Nanobody variants against a bacterial L-dopachrome isomerase

Target, L-dopachrome isomerase: MPMLNLKCTKEIPAELLPELSGLIAGGIGKPEQYVMVVAEKATIMMAGIEGDAAFAEVKSLGGLNAAVNRSISENLCELLHMKLDIPPERIYINFESLERDHWGWNGSTFS

Starting nanobody, numbered sequentially along the chain: QVQLVESGGGLVQAGGSLRLSCAASGSIEGILYMGWYRQAPGKQRELVAAILRDGSIEYADSVKGRFTLSRDNAKNTVYLQMNSLKPEDTAVYYCNVDAKEEYWGQGTQVTVSS

Here is the predicted structure of the unmutated complex.
């Protein structure tokens, strides 16, 4: 059950959401029907400088490891650079595996 | 401990068919999805087909129209019917059940010769 939470200095156009969803589903290797993408516009300072930047959190119930995380970092940075002109060096991505009893859905947890 | 047992792999000529089976050794509670993954040498494991909790089925684009996933609830078994096989379908195929825990089969080799 993957999730992408994306904060970006640029407005995320609606047509980019399907690309983000597919990138996360394919990168983690889970059914896209269980993927959530959240996108927000934000003011970001990095290295004491305001400017084009992004912060992403990738959370999942399994499917994360060093190779997967590197691949998602490469593909997400390329997508944001190509579509929104955000420099890859101004993109931070956190990856977090969650336990099933720490993920709520439909009035319960996934445990 | 529940185990997944796969069968049906093998060597087949391009254009041929294979049927993969995956049987669970016991009951699995809280199934979110179940189906098949594959991994070719040097590639990441990819989802081939999954049946979700609501009964809907998701297929990888590369196999749509050629592969059919089905489930026998009475036997806790999933089947992958693979038709019109291509050399690029060559991979180890893994049965997977994502539930309270994550379950994986041992993998079965599918080799499609041209």
């Amino acid at each position: 059950m993957p999730m992408l939470n994306l904060k970006c200095t640029k407005e995320i156009p609606a047509e980019l959401l399907p690309e983000l969803s597919g990138l996360i589903a394919g990168g983690i290797g889970k059914p896209e029907q269980y993927v959530m993408v959240v996108a927000e516009k934000a003011t970001i300072m990095m290295a004491g400088i305001e400017g084009d930047a992004a912060f992403a959190e990738v959370k999942s119930l399994g499917g994360l490891n060093a190779a997967v995380n590197r691949s998602i970092s490469e593909n997400l940075c390329e997508l944001l650079h190509m579509k929104l002109d955000i420099p890859p060096e101004r993109i931070y991505i956190n990856f977090e595996s969650l336990e099933r009893d720490h993920w709520g859905w439909n009035g319960s947890t996934f445990s | 401990q529940v185990q997944l047992v796969e069968s049906g792999g093998g060597l087949v000529q391009a254009g041929g068919s294979l049927r993969l089976s995956c049987a669970a050794s016991g009951s699995i509670e809280g199934i979110l999805y179940m189906g098949w993954y594959r991994q070719a040498p040097g590639k990441q494991r990819e989802l081939v087909a999954a049946i979700l909790r609501d009964g809907s089925i998701e297929y990888a684009d590369s196999v749509k129209g050629r592969f059919t996933l089905s489930r026998d609830n009475a036997k806790n078994t999933v089947y992958l019917q693979m038709n019109s096989l291509k050399p690029e379908d060559t991979a180890v195929y893994y049965c997977n059940v994502d539930a309270k825990e994550e379950y994986w089969g041992q993998g079965t080799q599918v080799t499609v010769s041209s």

All complexes described here are computed models, and all binding outcomes are predictions rather than measurements.

(1) The binder receives arginine in place of Tyr33 (CDR1) and leucine in place of Arg53 (CDR2). Predicted affinity worsens sharply. In the parent, Tyr33 hydrogen-bonds to target Lys30 and lies against Pro31 and Tyr34, while Arg53 rests on target Trp105. The variant cannot be placed reliably. Exchanging a ring for a positive charge beside Lys30 may be costly, but either mutation could be responsible.

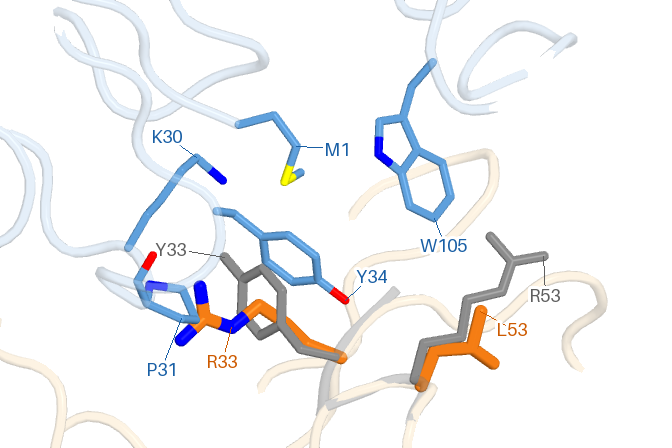
Arg33 and Leu53, laid onto the parent's pose, near target Met1, Lys30, Pro31, Tyr34 and Trp105, with old side chains gray, new ones orange and target residues blue. Each close-up shows one of several predicted models, with close polar atoms joined by dashes; the discussion ignores those that don't recur across predictions.

(2) The variant with valine in place of Ala50 and phenylalanine in place of Leu52 (both CDR2), and tyrosine in place of Glu102 (CDR3), is a weaker predicted binder than the parent. Val50 presses closer to target Pro31, Phe52 additionally reaches Tyr34, and Tyr102 hydrogen-bonds to the Gly29 backbone. However, binder Tyr33 and Ser56 lose their hydrogen bonds, and Glu58 leaves Pro31. The added bulk may disturb the existing fit.

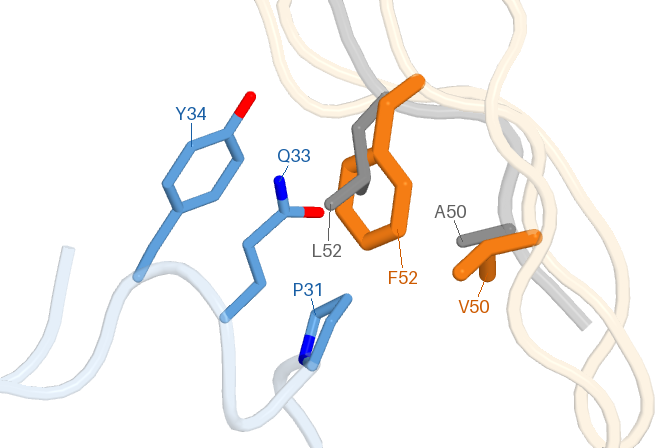
Phe52 and Val50 with target Pro31, Gln33 and Tyr34.

(3) For alanine in place of Ser56 (CDR2), the prediction is no appreciable difference. The serine hydroxyl hydrogen-bonds to target Gln33, which alanine only grazes. That bond appears dispensable, and the parent is kept.

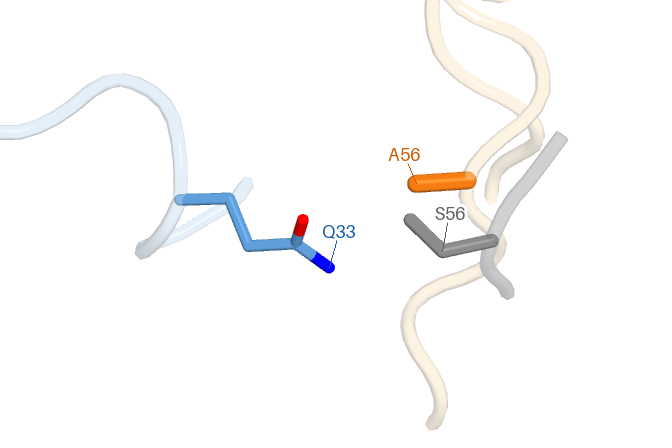
Ala56 with target Gln33.

(4) Should the binder carry glycine in place of Ala99 (CDR3), its affinity is expected to hold steady. Both residues hydrogen-bond to target Arg100 through their backbone, an interaction that needs no methyl group. The parent is kept.

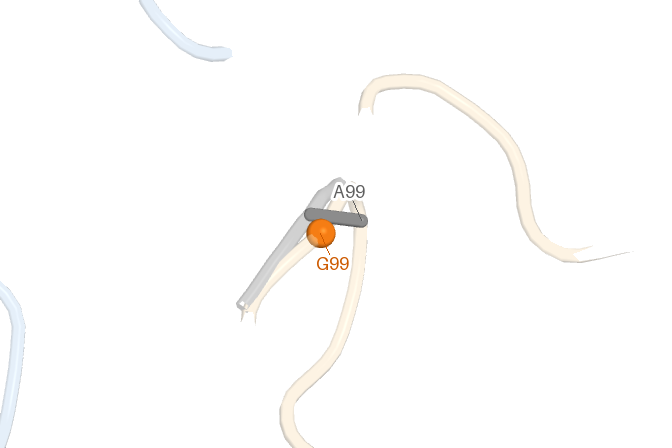
Glycine in place of Ala99, with no target residue near enough to be drawn.

(5) With serine in place of Asp98 (CDR3), modelled affinity is about the same. The aspartate's salt bridges to target Lys30 and Arg100 give way to a hydrogen bond with Arg100. Binder Glu102 now pairs with that arginine, which may compensate for the missing charge. The parent is kept.

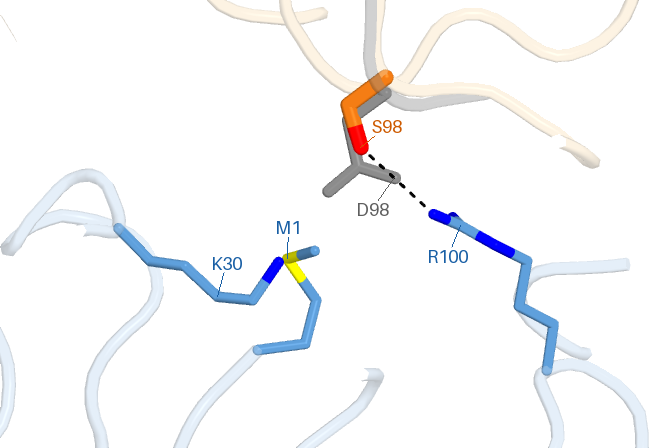
Ser98 with target Met1, Lys30 and Arg100.

(6) The binder receives phenylalanine in place of Tyr33 and threonine in place of Ser56. Predicted affinity improves. Phe33 gives up the hydrogen bond to target Lys30 but nestles among Met1, Lys30, Pro31 and Tyr34, while Thr56 only brushes Gln33. A nonpolar ring plausibly suits these largely hydrophobic surroundings, although the mutations are not tested separately. This variant becomes the parent.

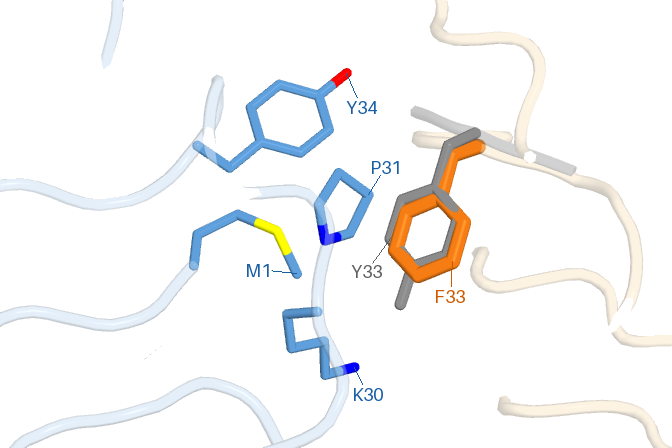
Phe33 with target Met1, Lys30, Pro31 and Tyr34.

(7) The variant with leucine in place of Ala50 and glutamine in place of Glu58 (CDR2) is predicted to bind far more weakly than the parent. No dependable binding mode emerges. In the parent, Ala50 just reaches target Pro31, and Glu58 lies against Pro31 and Glu32 while hydrogen-bonding to the backbone of Glu32 and Gln33. Leucine may crowd the proline, or the neutral amide may hold that backbone less well than a carboxylate.

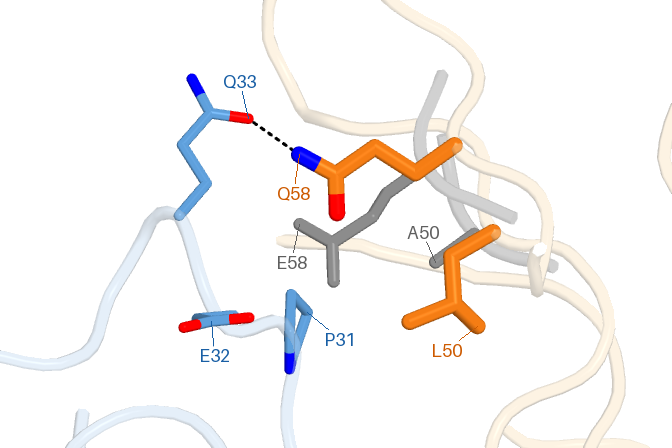
Gln58 and Leu50 with target Pro31, Glu32 and Gln33.

(8) For glutamine in place of Leu32 (CDR1), isoleucine in place of Ala50 and serine in place of Ala99, the prediction is much worse binding. The model again finds no trustworthy placement. The parent's Leu32 sits against target Met1 and Phe110, a greasy surface probably ill suited to an amide. Position 50 is also enlarged once more beside target Pro31, so the cause remains ambiguous.

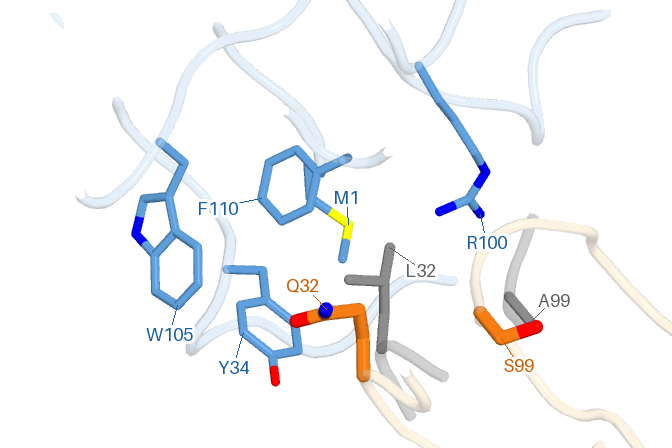
Gln32 and Ser99 with target Met1, Tyr34, Arg100, Trp105 and Phe110.

(9) Should the binder carry isoleucine in place of Leu32 and aspartate in place of Glu102, its affinity is expected to change little. Ile32 preserves the contacts with target Met1 and Phe110 and the backbone hydrogen bond to Tyr34, against which it also leans. The shorter Asp102 loses the salt bridge that Glu102 makes to target Lys30 in this parent. A similar aliphatic residue thus seems acceptable at position 32. The parent is kept.

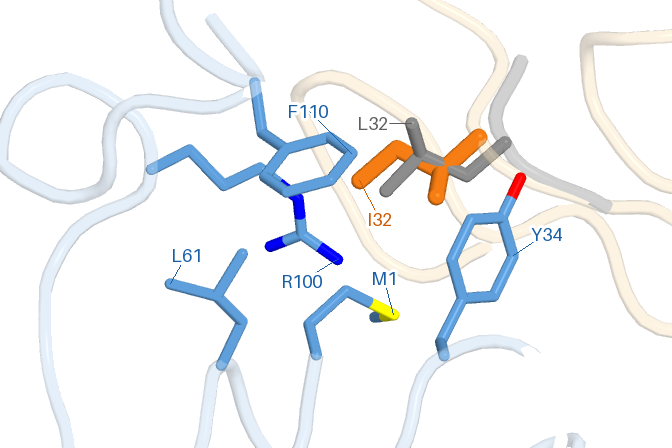
Ile32 with target Met1, Tyr34, Leu61, Arg100 and Phe110.

(10) With glycine in place of Glu101 (CDR3), modelled affinity is higher. The glutamate has no stable contact, and glycine only skims target Arg100. Elsewhere, framework Gln44 meets target Val68 and framework Leu47 meets target Lys30, while binder Leu52 leaves Tyr34. The benefit is probably indirect, perhaps because a more flexible CDR3 lets the framework settle against the target. This variant becomes the parent.

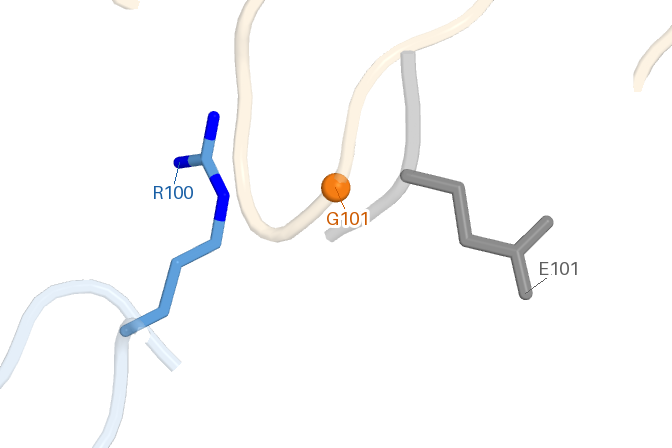
Gly101 with target Arg100.

(11) The binder receives serine in place of Asp54 (CDR2), glutamate in place of Asp98 and glutamine in place of Ala99. Predicted affinity worsens greatly. Glu98 keeps the salt bridges to target Lys30 and Arg100, but Ser54 loses the aspartate's hydrogen bond to Gln33, and Gln99 loses the backbone bond to Arg100. Binder Arg53 also leaves Trp105. These losses suggest that position 54 or 99 is more likely at fault than position 98.

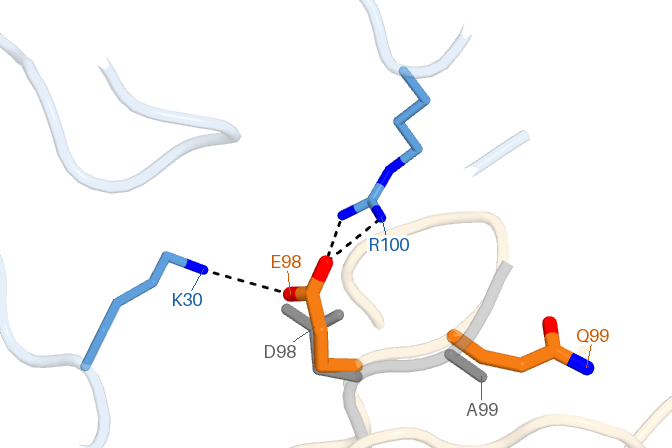
Glu98 and Gln99 with target Lys30 and Arg100.

(12) The variant with valine in place of Ile31 (CDR1), serine in place of Thr56 and glutamate in place of Asp98 is comparable to the parent in predicted binding. Neither residue at position 31 engages the target steadily, and position 56 remains marginal to Gln33. Glu98 retains the salt bridges and extends to target Met1, so the longer acid appears tolerated. The parent is kept.

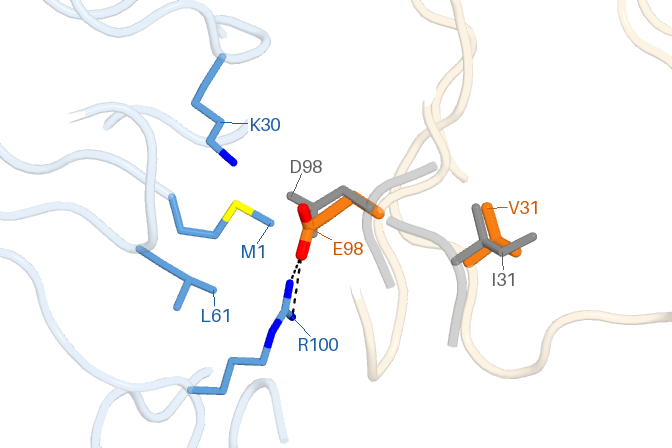
Glu98 and Val31 with target Met1, Lys30, Leu61 and Arg100.

(13) For phenylalanine in place of Leu52, lysine in place of Arg53 and aspartate in place of Lys100 (CDR3), the prediction is much worse binding. Phe52 again reaches target Tyr34, but Lys53, lacking arginine's flat guanidinium group, leaves Trp105, and Asp100 gives up the contact with Ser111. Binder Leu32 loses its backbone bond, Gln44 and Leu47 lose their recently gained contacts, and Glu58 approaches the like charge of target Glu32. The whole interface seems to shift unfavorably.

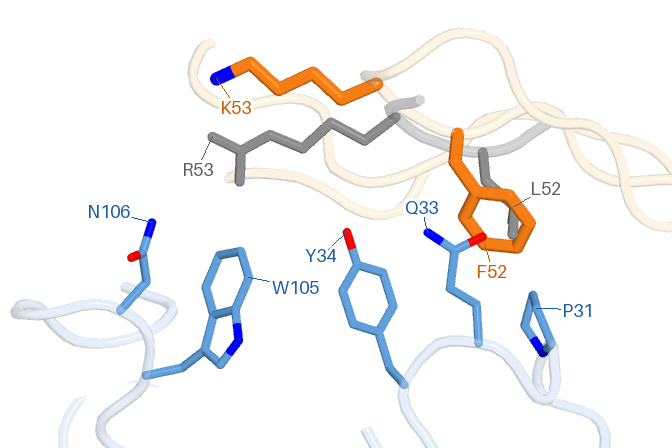
Phe52 and Lys53 with target Pro31, Gln33, Tyr34, Trp105 and Asn106.

(14) Should the binder carry tryptophan in place of Phe33 and serine in place of Thr56, its affinity is expected to stay level. The indole keeps target Pro31 and Tyr34 and touches Met1 instead of Lys30. Ser56 regains its hydrogen bond to Gln33, while binder Asp98 loses its salt bridge to Lys30. The site evidently has room for a larger ring, though without net gain here. The parent is kept.

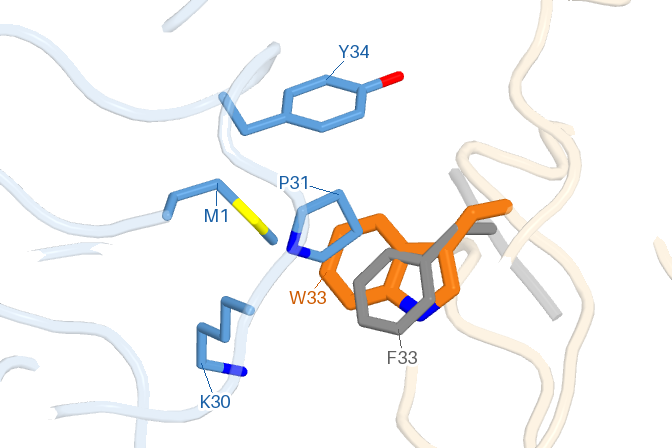
Trp33 with target Met1, Lys30, Pro31 and Tyr34.

(15) With aspartate in place of Phe33, modelled affinity is far lower. The ring's contacts with target Lys30, Pro31 and Tyr34 are removed, and no credible complex is obtained. This single mutation shows how much the prediction depends on position 33. Despite the nearby lysine, a short acid presumably cannot replace a broad hydrophobic surface.

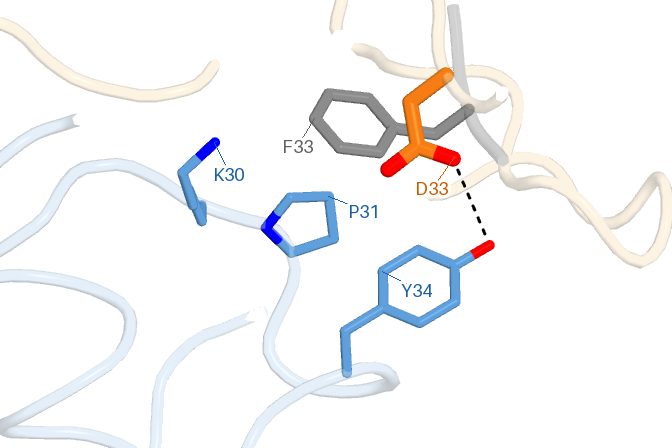
Asp33 with target Lys30, Pro31 and Tyr34.

(16) The binder receives tryptophan in place of Phe33, arginine in place of Met34 (CDR1) and glutamate in place of Asp98. Predicted affinity improves. Trp33 covers target Met1 as well as Lys30, Pro31 and Tyr34. Glu98 touches Met1 and pairs with Arg100, although it and binder Glu102 lack the parent's salt bridges to Lys30. Position 34 makes no lasting contact before or after. Trp33 and Glu98 have each appeared in neutral variants, so the gain may come from their combination or indirectly from Arg34; the contacts do not settle this. This variant becomes the parent.

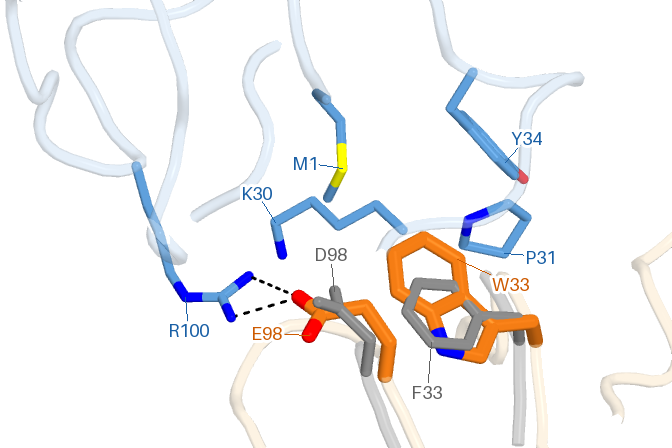
Trp33 and Glu98 with target Met1, Lys30, Pro31, Tyr34 and Arg100.

(17) The variant with lysine in place of Leu32 is a far weaker predicted binder than the parent. The leucine now lies among target Tyr34, Trp105 and Phe110 and retains its backbone bond to Tyr34. Lysine makes no stable contact, and the binder docks differently. Burying a charge in this aromatic patch is probably too costly.

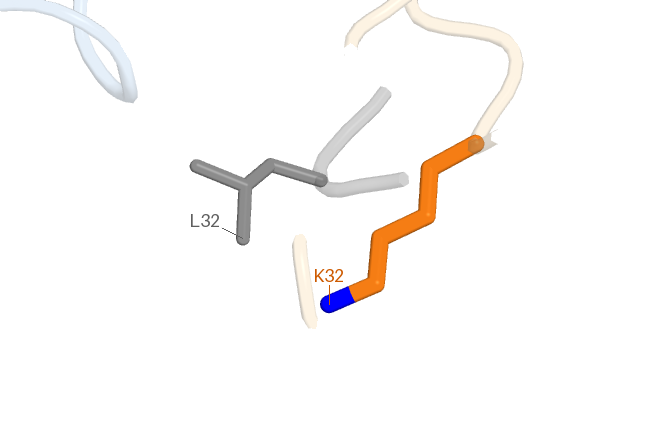
Lysine in place of Leu32, with the parent laid onto the new pose and no target residue near enough to be drawn.

(18) For tryptophan in place of Leu32, tyrosine in place of Leu52 and aspartate in place of Thr56, the prediction is much worse binding. Trp32 contacts the aromatic patch and target Met1 but loses the backbone bond to Tyr34. Tyr52 hydrogen-bonds to the backbone of target Glu32 and Gln33, whereas binder Glu58 loses its bond to Gln33 and nears the negative Glu32. Asp56 remains peripheral, and binder Gln44 and Leu47 leave Ala67 and Lys30, respectively. The larger rings may gain local contacts at the expense of the overall fit.

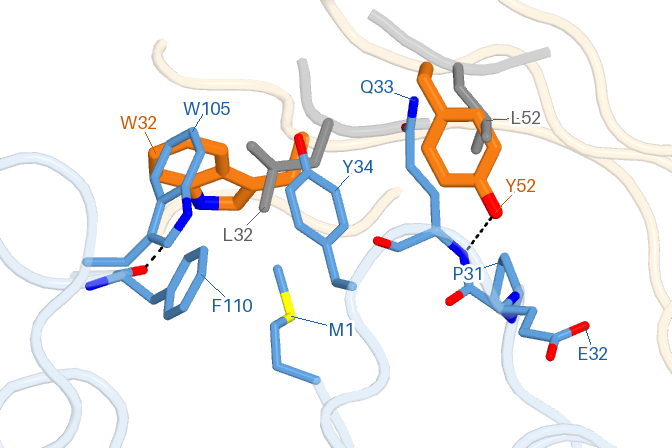
Trp32 and Tyr52 with target Met1, Pro31, Glu32, Gln33, Tyr34, Trp105 and Phe110.

(19) Should the binder carry lysine in place of Leu52, tyrosine in place of Arg53 and valine in place of Ala99, its affinity is expected to fall steeply. The variant has no well-defined position on the target. The mutations alter residues that meet target Pro31 and Gln33, Trp105, and Arg100, respectively. A charge against the proline or a branched residue at position 99 could interfere, but the effects cannot be separated.

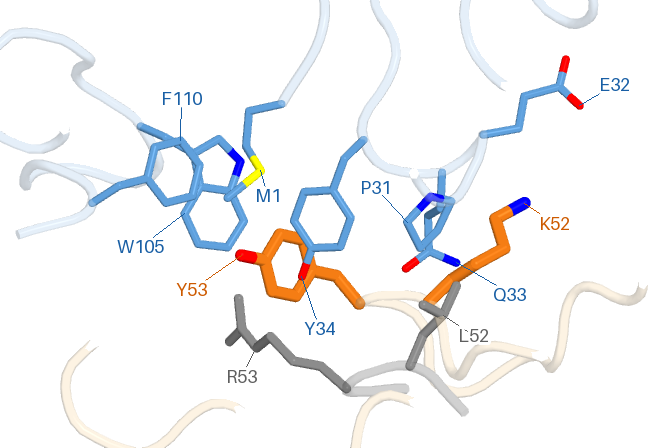
Tyr53 and Lys52, laid onto the parent's pose, near target Met1, Pro31, Glu32, Gln33, Tyr34, Trp105 and Phe110.

The best design is variant 16, which carries Trp33, Arg34, Thr56, Glu98 and Gly101. It has a confidently modelled interface and is predicted to bind far better than the starting nanobody.

Final sequence: QVQLVESGGGLVQAGGSLRLSCAASGSIEGILWRGWYRQAPGKQRELVAAILRDGTIEYADSVKGRFTLSRDNAKNTVYLQMNSLKPEDTAVYYCNVEAKGEYWGQGTQVTVSS

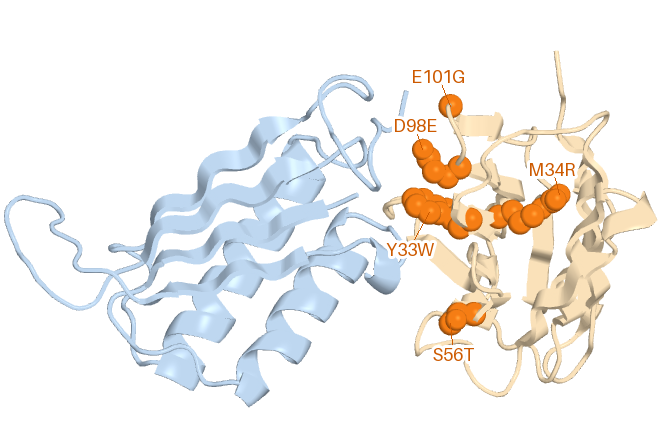
The final complex, with the target pale blue, the binder pale orange and side chains that differ from the start as orange spheres.

Against this target, the predictions favor a hydrophobic CDR1 center. Binder position 33 suits phenylalanine or tryptophan, covering target Pro31 and Tyr34 beside Met1 and Lys30. Position 32 suits leucine or isoleucine near target Phe110, with its backbone bonded to Tyr34. In CDR2, the favored designs retain Leu52 against target Pro31, Arg53 against Trp105, Asp54 bonded to Gln33, and Glu58 bonded to the backbone of Glu32 and Gln33. In CDR3, they pair an acid at position 98 with target Arg100, although serine is tolerated, and have a small residue at 99 and glycine at 101. Framework Tyr37, Gln44 and Leu47 extend the interface over target Gly29 to Pro31, Ala67 and Val68. Binder position 56 accepts alanine, serine or threonine.

The predictions most clearly disfavor charged replacements at binder positions 32 and 33. Enlarging Ala50 or Ala99, or replacing Leu52 or Arg53, also accompanies weaker predicted binding every time, though always alongside other mutations. Additional contacts appear to offer little when they displace the backbone hydrogen bonds and framework contacts already in place.